User: The target is antibiotic biosynthesis monooxygenase from Alphaproteobacteria.

Target sequence: MSGFVIIVDFRLKEGALAAFRPMIDANATASVRDEPGCRRFDVVEPEEEPGRILIYEIYDDAAAFEYHCRTPHFLNFDAQSAPLLNEKKIIRAALVCEGSS

Starting nanobody, numbered sequentially along the chain: EVQLQASGGGLVQAGGSLRLSCAASGSIVFIISMAWYRQSPGKERELVAKSFHGGADYADSVKGRFTISNDAAKNTVDLQMNSLKPEDTAVYYCNALLLRQVGVTDPPGDVWGQGTQVTVSS

This is the structural model for those sequences.
Amino acid sequence: MSGFVIIVDFRLKEGALAAFRPMIDANATASVRDEPGCRRFDVVEPEEEPGRILIYEIYDDAAAFEYHCRTPHFLNFDAQSAPLLNEKKIIRAALVCEGSS
Amino acid sequence: EVQLQASGGGLVQAGGSLRLSCAASGSIVFIISMAWYRQSPGKERELVAKSFHGGADYADSVKGRFTISNDAAKNTVDLQMNSLKPEDTAVYYCNALLLRQVGVTDPPGDVWGQGTQVTVSS
């Protein structure tokens, strides 16, 4: 099955992780719970890289991702988290192989 | 600040064609989609065409006559309007849905360009 993938690379300001994690965790939970087109939303902390958070998101298609970007939970997360960030990189990709399911 | 610059409007006879162009400039992180809307006098602004990565949506009234295309490298979206009818007369607005750069206090969301008048005479 194909899918529309978003990968986000957050670089946080010093000391911001404790404030950031509840925000992104709530957005991840709401995205999977409330969005019919969000298949997966994983929050990943790379080991030995303090202040870096990676997000792996899978949507049905680009329209499903647009729907996500208009949700109250995303808009709230985006507004509240913005002051905590040094950098935000977004990668758009196709899901070409899913190793299980 | 992100700005959308629209161009290409004008006066044309029924059956004719016009091509509208819209370019996004400024500090932007990620464009999710770009679209054209139109507004006739006394009516609400309505979607004409929207371009997603990998697809496009059209209003029923323009299907087969209008084609939206984008150039992601240039952050532009064009609307080719063929077989124009008097009912296509409207102010056309370019729209982009985007995520802004880190540190910008403005909310993410829709950005709108200035309108461009399209007038189709019978």

Model: All structures and binding effects described here are computer predictions, not laboratory measurements.

User: Are the binder mutations L to Y at position 99 and D to L at position 110 harmful or helpful to the complex?

Model: Very harmful, the prediction says. In the starting design, these CDR3 residues touch the target's F74 and form a salt bridge with its R70, respectively. The variant has no reliable pose. Leucine cannot make that bridge, but either mutation could be responsible.

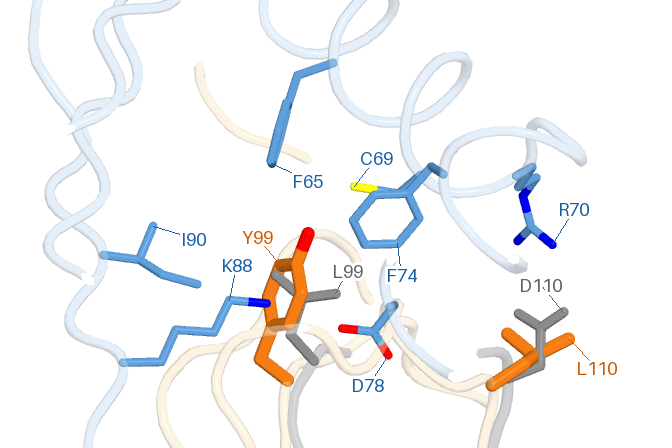
L to Y at 99 and D to L at 110 on the earlier pose, with old side chains gray, new ones orange and target residues, including R70 and F74, blue. Here and below, any dashes link polar atoms that lie close in one sampled model; the description keeps to bonds found in a majority of the models.

User: Any binding penalty from S to Y at position 33?

Model: Yes, a large predicted penalty. S33 in CDR1 hydrogen-bonds to the target's helical E66, and with tyrosine no dependable complex emerges. The ring probably needs more room than this site offers.

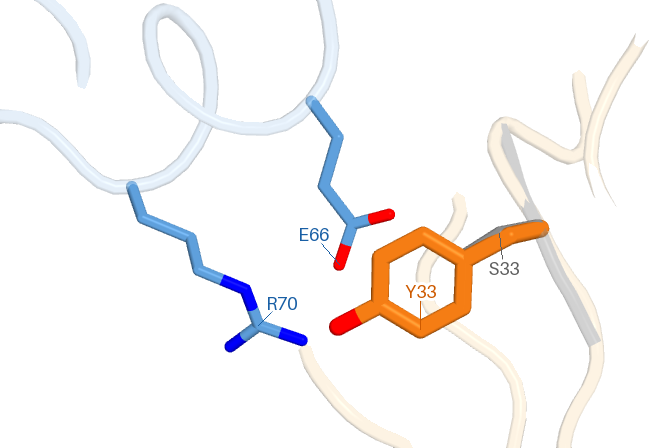
S to Y at 33, overlaid on the earlier pose beside target E66 and R70.

User: Suppose I order L to F at position 97 with V to N at position 104. Better or worse than the best design so far?

Model: Better; predicted binding improves, and both mutations carry forward. In CDR3, F97 keeps leucine's contacts with the target's E66 and R70 and adds C69, so the ring may cover that helix more fully. Position 104 has no consistent contact before or after, though its contribution isn't separated out.

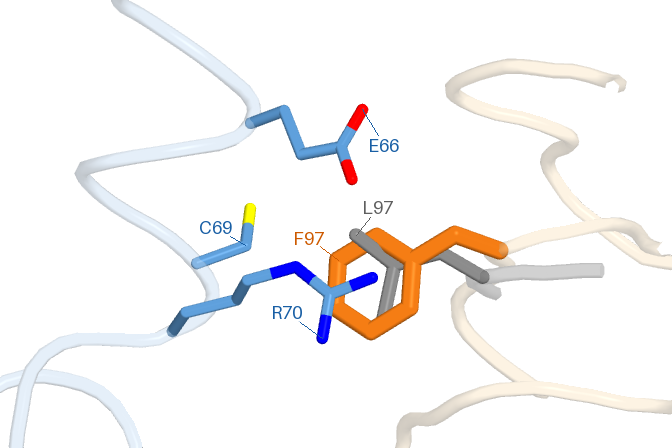
L to F at 97, with target E66, C69 and R70.

User: Is L to R at position 99 harmful or helpful?

Model: Very harmful in the model. L99 rests against the target's F74, whereas the arginine variant finds no convincing placement. A long, charged side chain probably suits this nonpolar surface poorly.

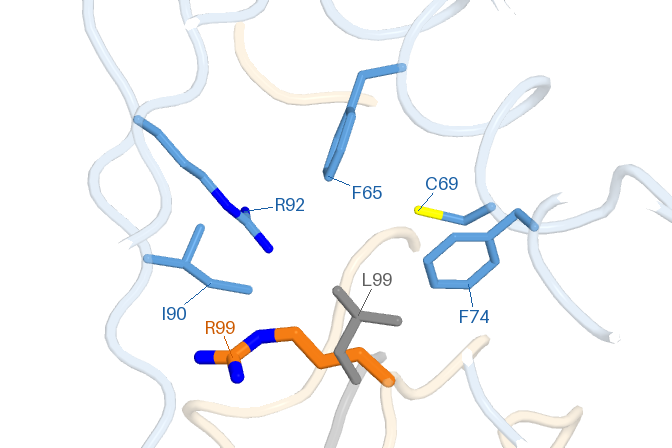
L to R at 99, near target F65, F74 and I90.

User: Any penalty from F to Y at position 52 with T to L at position 105?

Model: None; it's a predicted bonus, and this becomes the best design so far. Y52 in CDR2 covers the target's A62, A63 and E66, as phenylalanine did. In CDR3, L105 reaches the target's loop residue L85, where threonine had no lasting contact. That nonpolar pairing may help, though neither mutation is tested alone. Contact with the target's C69 passes from binder I32 to P108, and binder H53 leaves the target's F4 and R92.

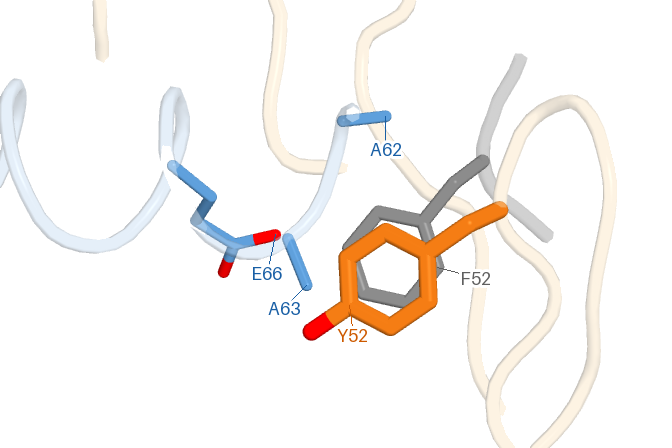
F to Y at 52, with target A62, A63 and E66.

User: Would S to Q at position 33 with L to F at position 105 bind better or worse?

Model: Far worse, by prediction, with no trustworthy pose. Both mutations enlarge residues already touching the target, S33 at E66 and L105 at L85. Crowding at 33 would fit the earlier tyrosine result, but F105 may contribute.

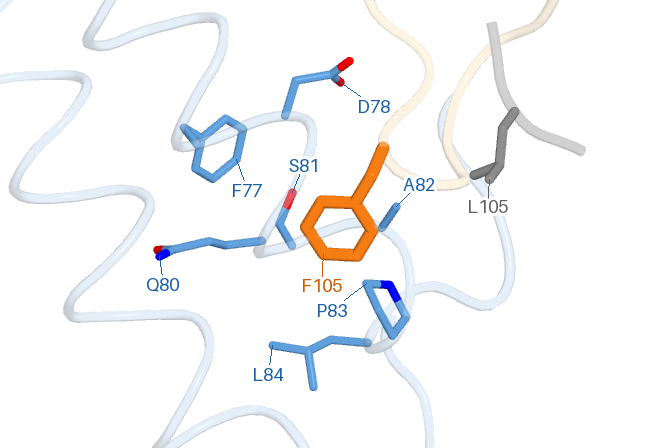
L to F at 105, overlaid on the earlier pose near target D78, S81 and A82.

User: Are Y to M at position 52 and D to N at position 110 harmful or helpful?

Model: Predicted to be very harmful; the model cannot settle on a complex. Methionine removes the ring lying on the target's A62, A63 and E66, while asparagine removes the charge that pairs with its R70. Either loss could matter.

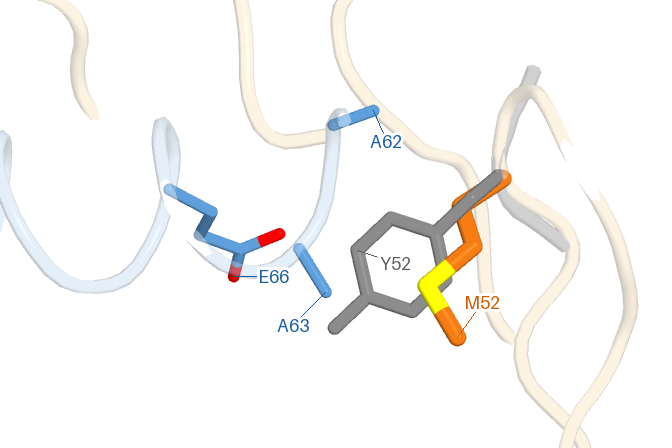
Y to M at 52, overlaid on the earlier pose by target A62, A63 and E66.

User: Any penalty from I to V at position 32?

Model: None predicted, and no bonus either, so I32 stays. In CDR1, the smaller valine still touches the target's F65 and E66. The pose shifts: binder H53 regains target R92, binder L99 gains target F65 and C69, and binder P108 loses C69. These changes seem to balance.

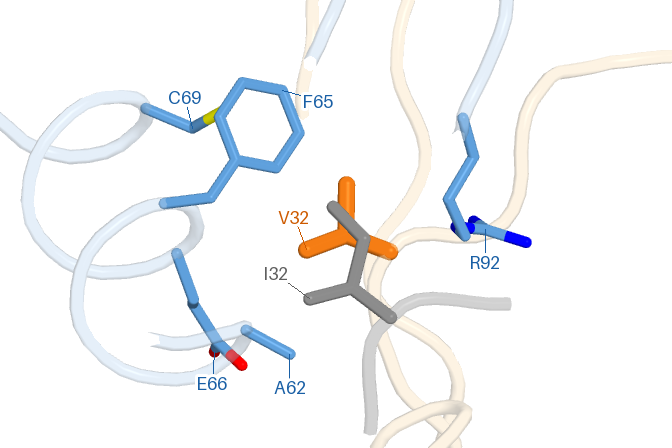
I to V at 32, with target F65, E66 and C69.

User: I'm considering N to R at position 104 with D to W at position 106. Better or worse?

Model: Much worse; expected binding drops. In the best design so far, N104 does engage a target strand, touching E87 and hydrogen-bonding to the backbones of N86 and K88. Arginine keeps the K88 bond and forms a salt bridge with E87, but loses the N86 bond. W106 touches the target's I90, as aspartate did. The lost bond or the added bulk may outweigh the new bridge.

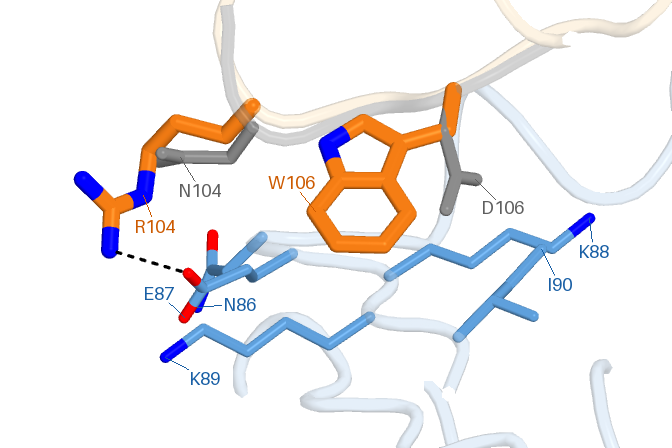
N to R at 104 and D to W at 106, along target N86 to I90.

User: Are Y to K at position 52 and D to T at position 110 harmful or helpful?

Model: Very harmful, as computed, and no credible pose remains. Lysine might seem a partner for the target's E66, but it replaces the ring covering that helix, and threonine cannot form the salt bridge with target R70. Their effects can't be separated.

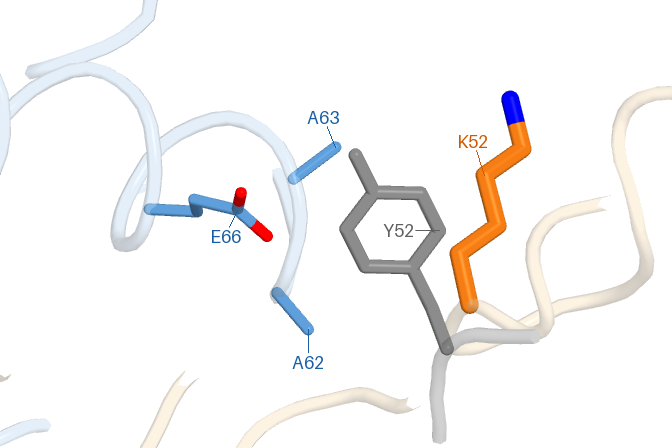
Y to K at 52, overlaid on the earlier pose by target A62, A63 and E66.

User: Any penalty from I to N at position 32 with Y to L at position 52?

Model: Yes, a large one is predicted, and the binder's placement becomes uncertain. Asparagine puts a polar group where I32 meets the target's F65, perhaps a harsher change than valine. Leucine also removes the ring from the target's A62, A63 and E66.

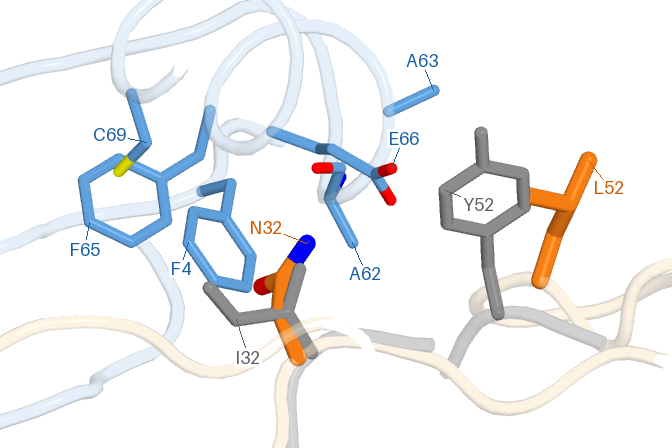
I to N at 32 and Y to L at 52, overlaid on the earlier pose near target A62, F65 and E66.

User: Should I expect better or worse binding from Y to L at position 52 with N to E at position 104?

Model: Far worse, according to the model. L52 keeps the target's A62 and A63 but loses E66. E104 gives up asparagine's hydrogen bonds to the strand and brings a negative charge near the target's E87, probably repelling it. Binder K50 no longer sits near the like-charged target R70, but any relief seems insufficient.

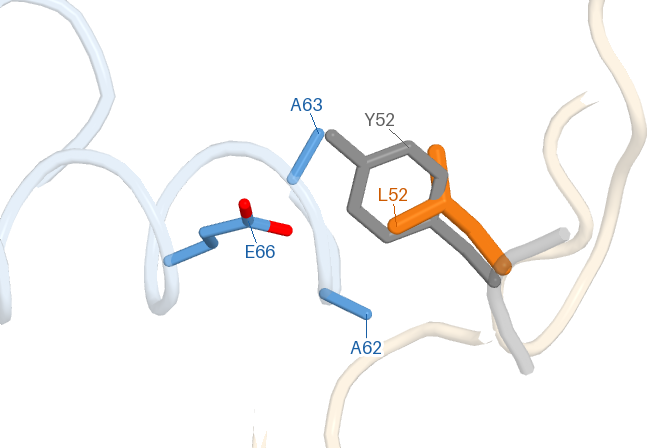
Y to L at 52, with target A62, A63 and E66.

User: Are K to Y at position 50 and N to Q at position 104 harmful or helpful?

Model: Very harmful in the prediction, which yields no reliable arrangement. K50 in CDR2 forms a salt bridge with the target's E66, which tyrosine cannot replace. Glutamine keeps the amide of N104 but may be too long for the same bonds to the strand.

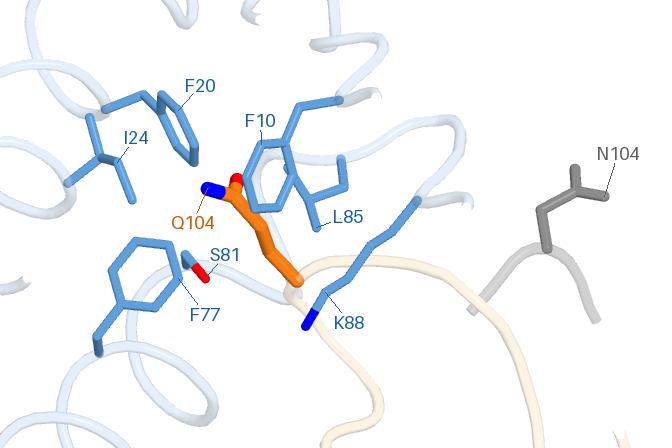
N to Q at 104, overlaid on the earlier pose near target F77, L85 and K88.

User: Any penalty from Y to H at position 52 with L to W at position 99?

Model: Yes, a predicted penalty. H52 keeps tyrosine's three target contacts and adds a hydrogen bond to E66. L99 now rests on the target's I90, and tryptophan extends that to F65 and C69. Both gain contacts, so the contacts don't explain the decline.

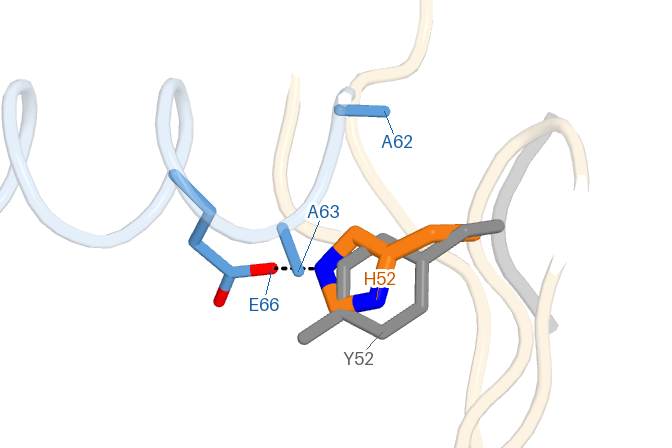
Y to H at 52, with target A62, A63 and E66.

User: If I order F to L at position 30 with N to F at position 104, is it better or worse?

Model: Much worse; predicted binding falls. F30 in CDR1 spans the target's F65, I90 and R92, while leucine reaches only R92, and binder I31 loses its backbone hydrogen bond there. F104 touches the target's E87 but makes neither of asparagine's hydrogen bonds. The grip seems to loosen at both ends of the strand.

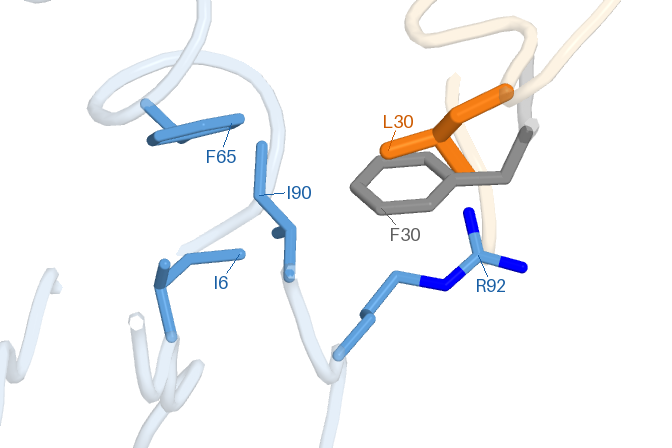
F to L at 30, with target F65, I90 and R92.

User: Are Y to F at position 52 and N to V at position 104 harmful or helpful?

Model: Harmful, the model says. Both restore starting residues. F52 keeps the target's A62 and A63 but loses E66, and V104 only grazes its N86, E87 and K88. This suggests that at least one of Y52 and N104 matters, plausibly asparagine through its hydrogen bonds.

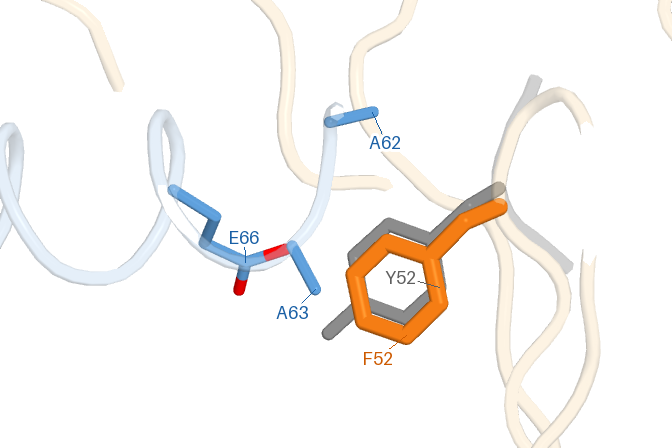
Y to F at 52, with target A62, A63 and E66.

User: Any penalty from P to H at position 107?

Model: None; it's a predicted bonus, making this the best design so far. Proline in CDR3 only brushes the target's helical D78, while histidine hydrogen-bonds to it. Binder L105 also gains the target's A82, E87 and K88. The gain belongs to this one mutation, probably through both the new bond and a better-seated loop.

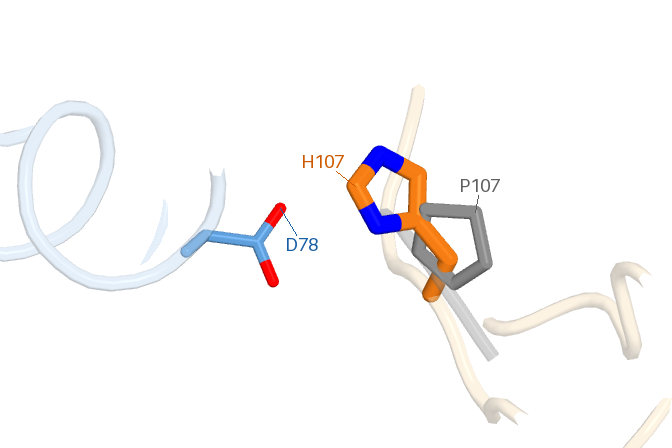
P to H at 107, with target D78.

User: Would N to D at position 104 with P to S at position 108 bind better or worse?

Model: Far worse, as modelled. D104 loses steady contact with the strand, perhaps repelled by the target's E87. In CDR3, S108 trades proline's packing on the target's C69 and F74 for a hydrogen bond to D78. The pose shifts, and although binder I32 and H53 gain contacts, binder F30 leaves target F65 and binder L105 leaves target A82 and L85.

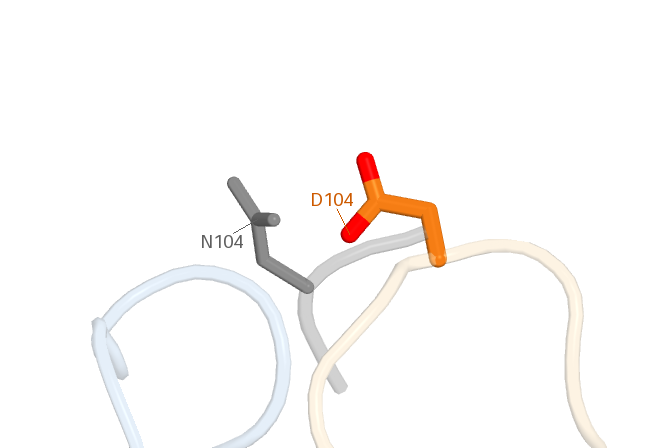
N to D at 104, with the old binder overlaid on the new pose and no target residue near enough to draw.

User: Are G to S at position 54 and D to V at position 106 harmful or helpful?

Model: Neither; the prediction is roughly neutral, and they aren't kept. Position 54 in CDR2 has no steady contact either way. V106 keeps the target's I90 but loses aspartate's packing on K88 and K89 and its hydrogen bonds to the K88 and I90 backbones. Binder L105 also leaves K88. The contacts don't explain why this costs so little.

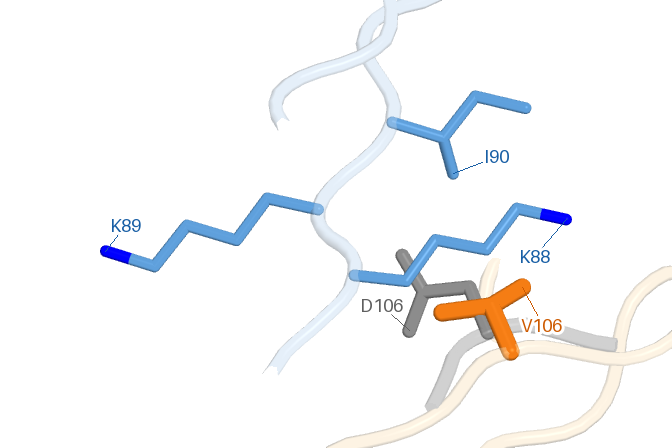
D to V at 106, with target K88, K89 and I90.

User: Which design is best overall?

Model: The one carrying Y52, F97, N104, L105 and H107. It is predicted to bind far better than the starting design, with a confidently modelled interface.

Final sequence: EVQLQASGGGLVQAGGSLRLSCAASGSIVFIISMAWYRQSPGKERELVAKSYHGGADYADSVKGRFTISNDAAKNTVDLQMNSLKPEDTAVYYCNAFLLRQVGNLDHPGDVWGQGTQVTVSS

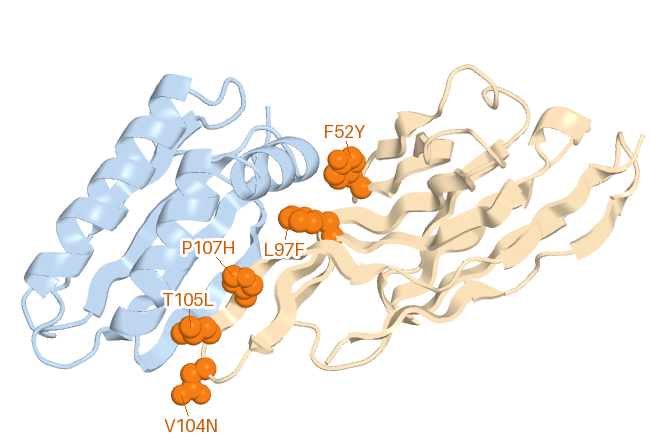
The final complex, with the target pale blue, the binder pale orange and side chains that differ from the start as orange spheres.

User: What does this target want from a binder?

Model: The predictions favor covering its helices and the neighboring strand together. On the helical side, they favor aromatic rings at binder positions 52 and 97, isoleucine or valine at 32, and proline at 108 against target C69 and F74. Small S33 and positive K50 meet the target's E66, negative D110 meets its R70, and H107 hydrogen-bonds to its D78.

Along the strand, they favor binder F30 and L99 on target I90, binder L105 beside target L85, and asparagine at 104 to bond with the target's backbone.

They disfavor bulk at 33, arginine at 99, acidic residues at 104, and losing the ring at 52 or either salt bridge. Most of these preferences come from paired mutations and remain inferences, and extra contacts alone don't guarantee better predicted binding.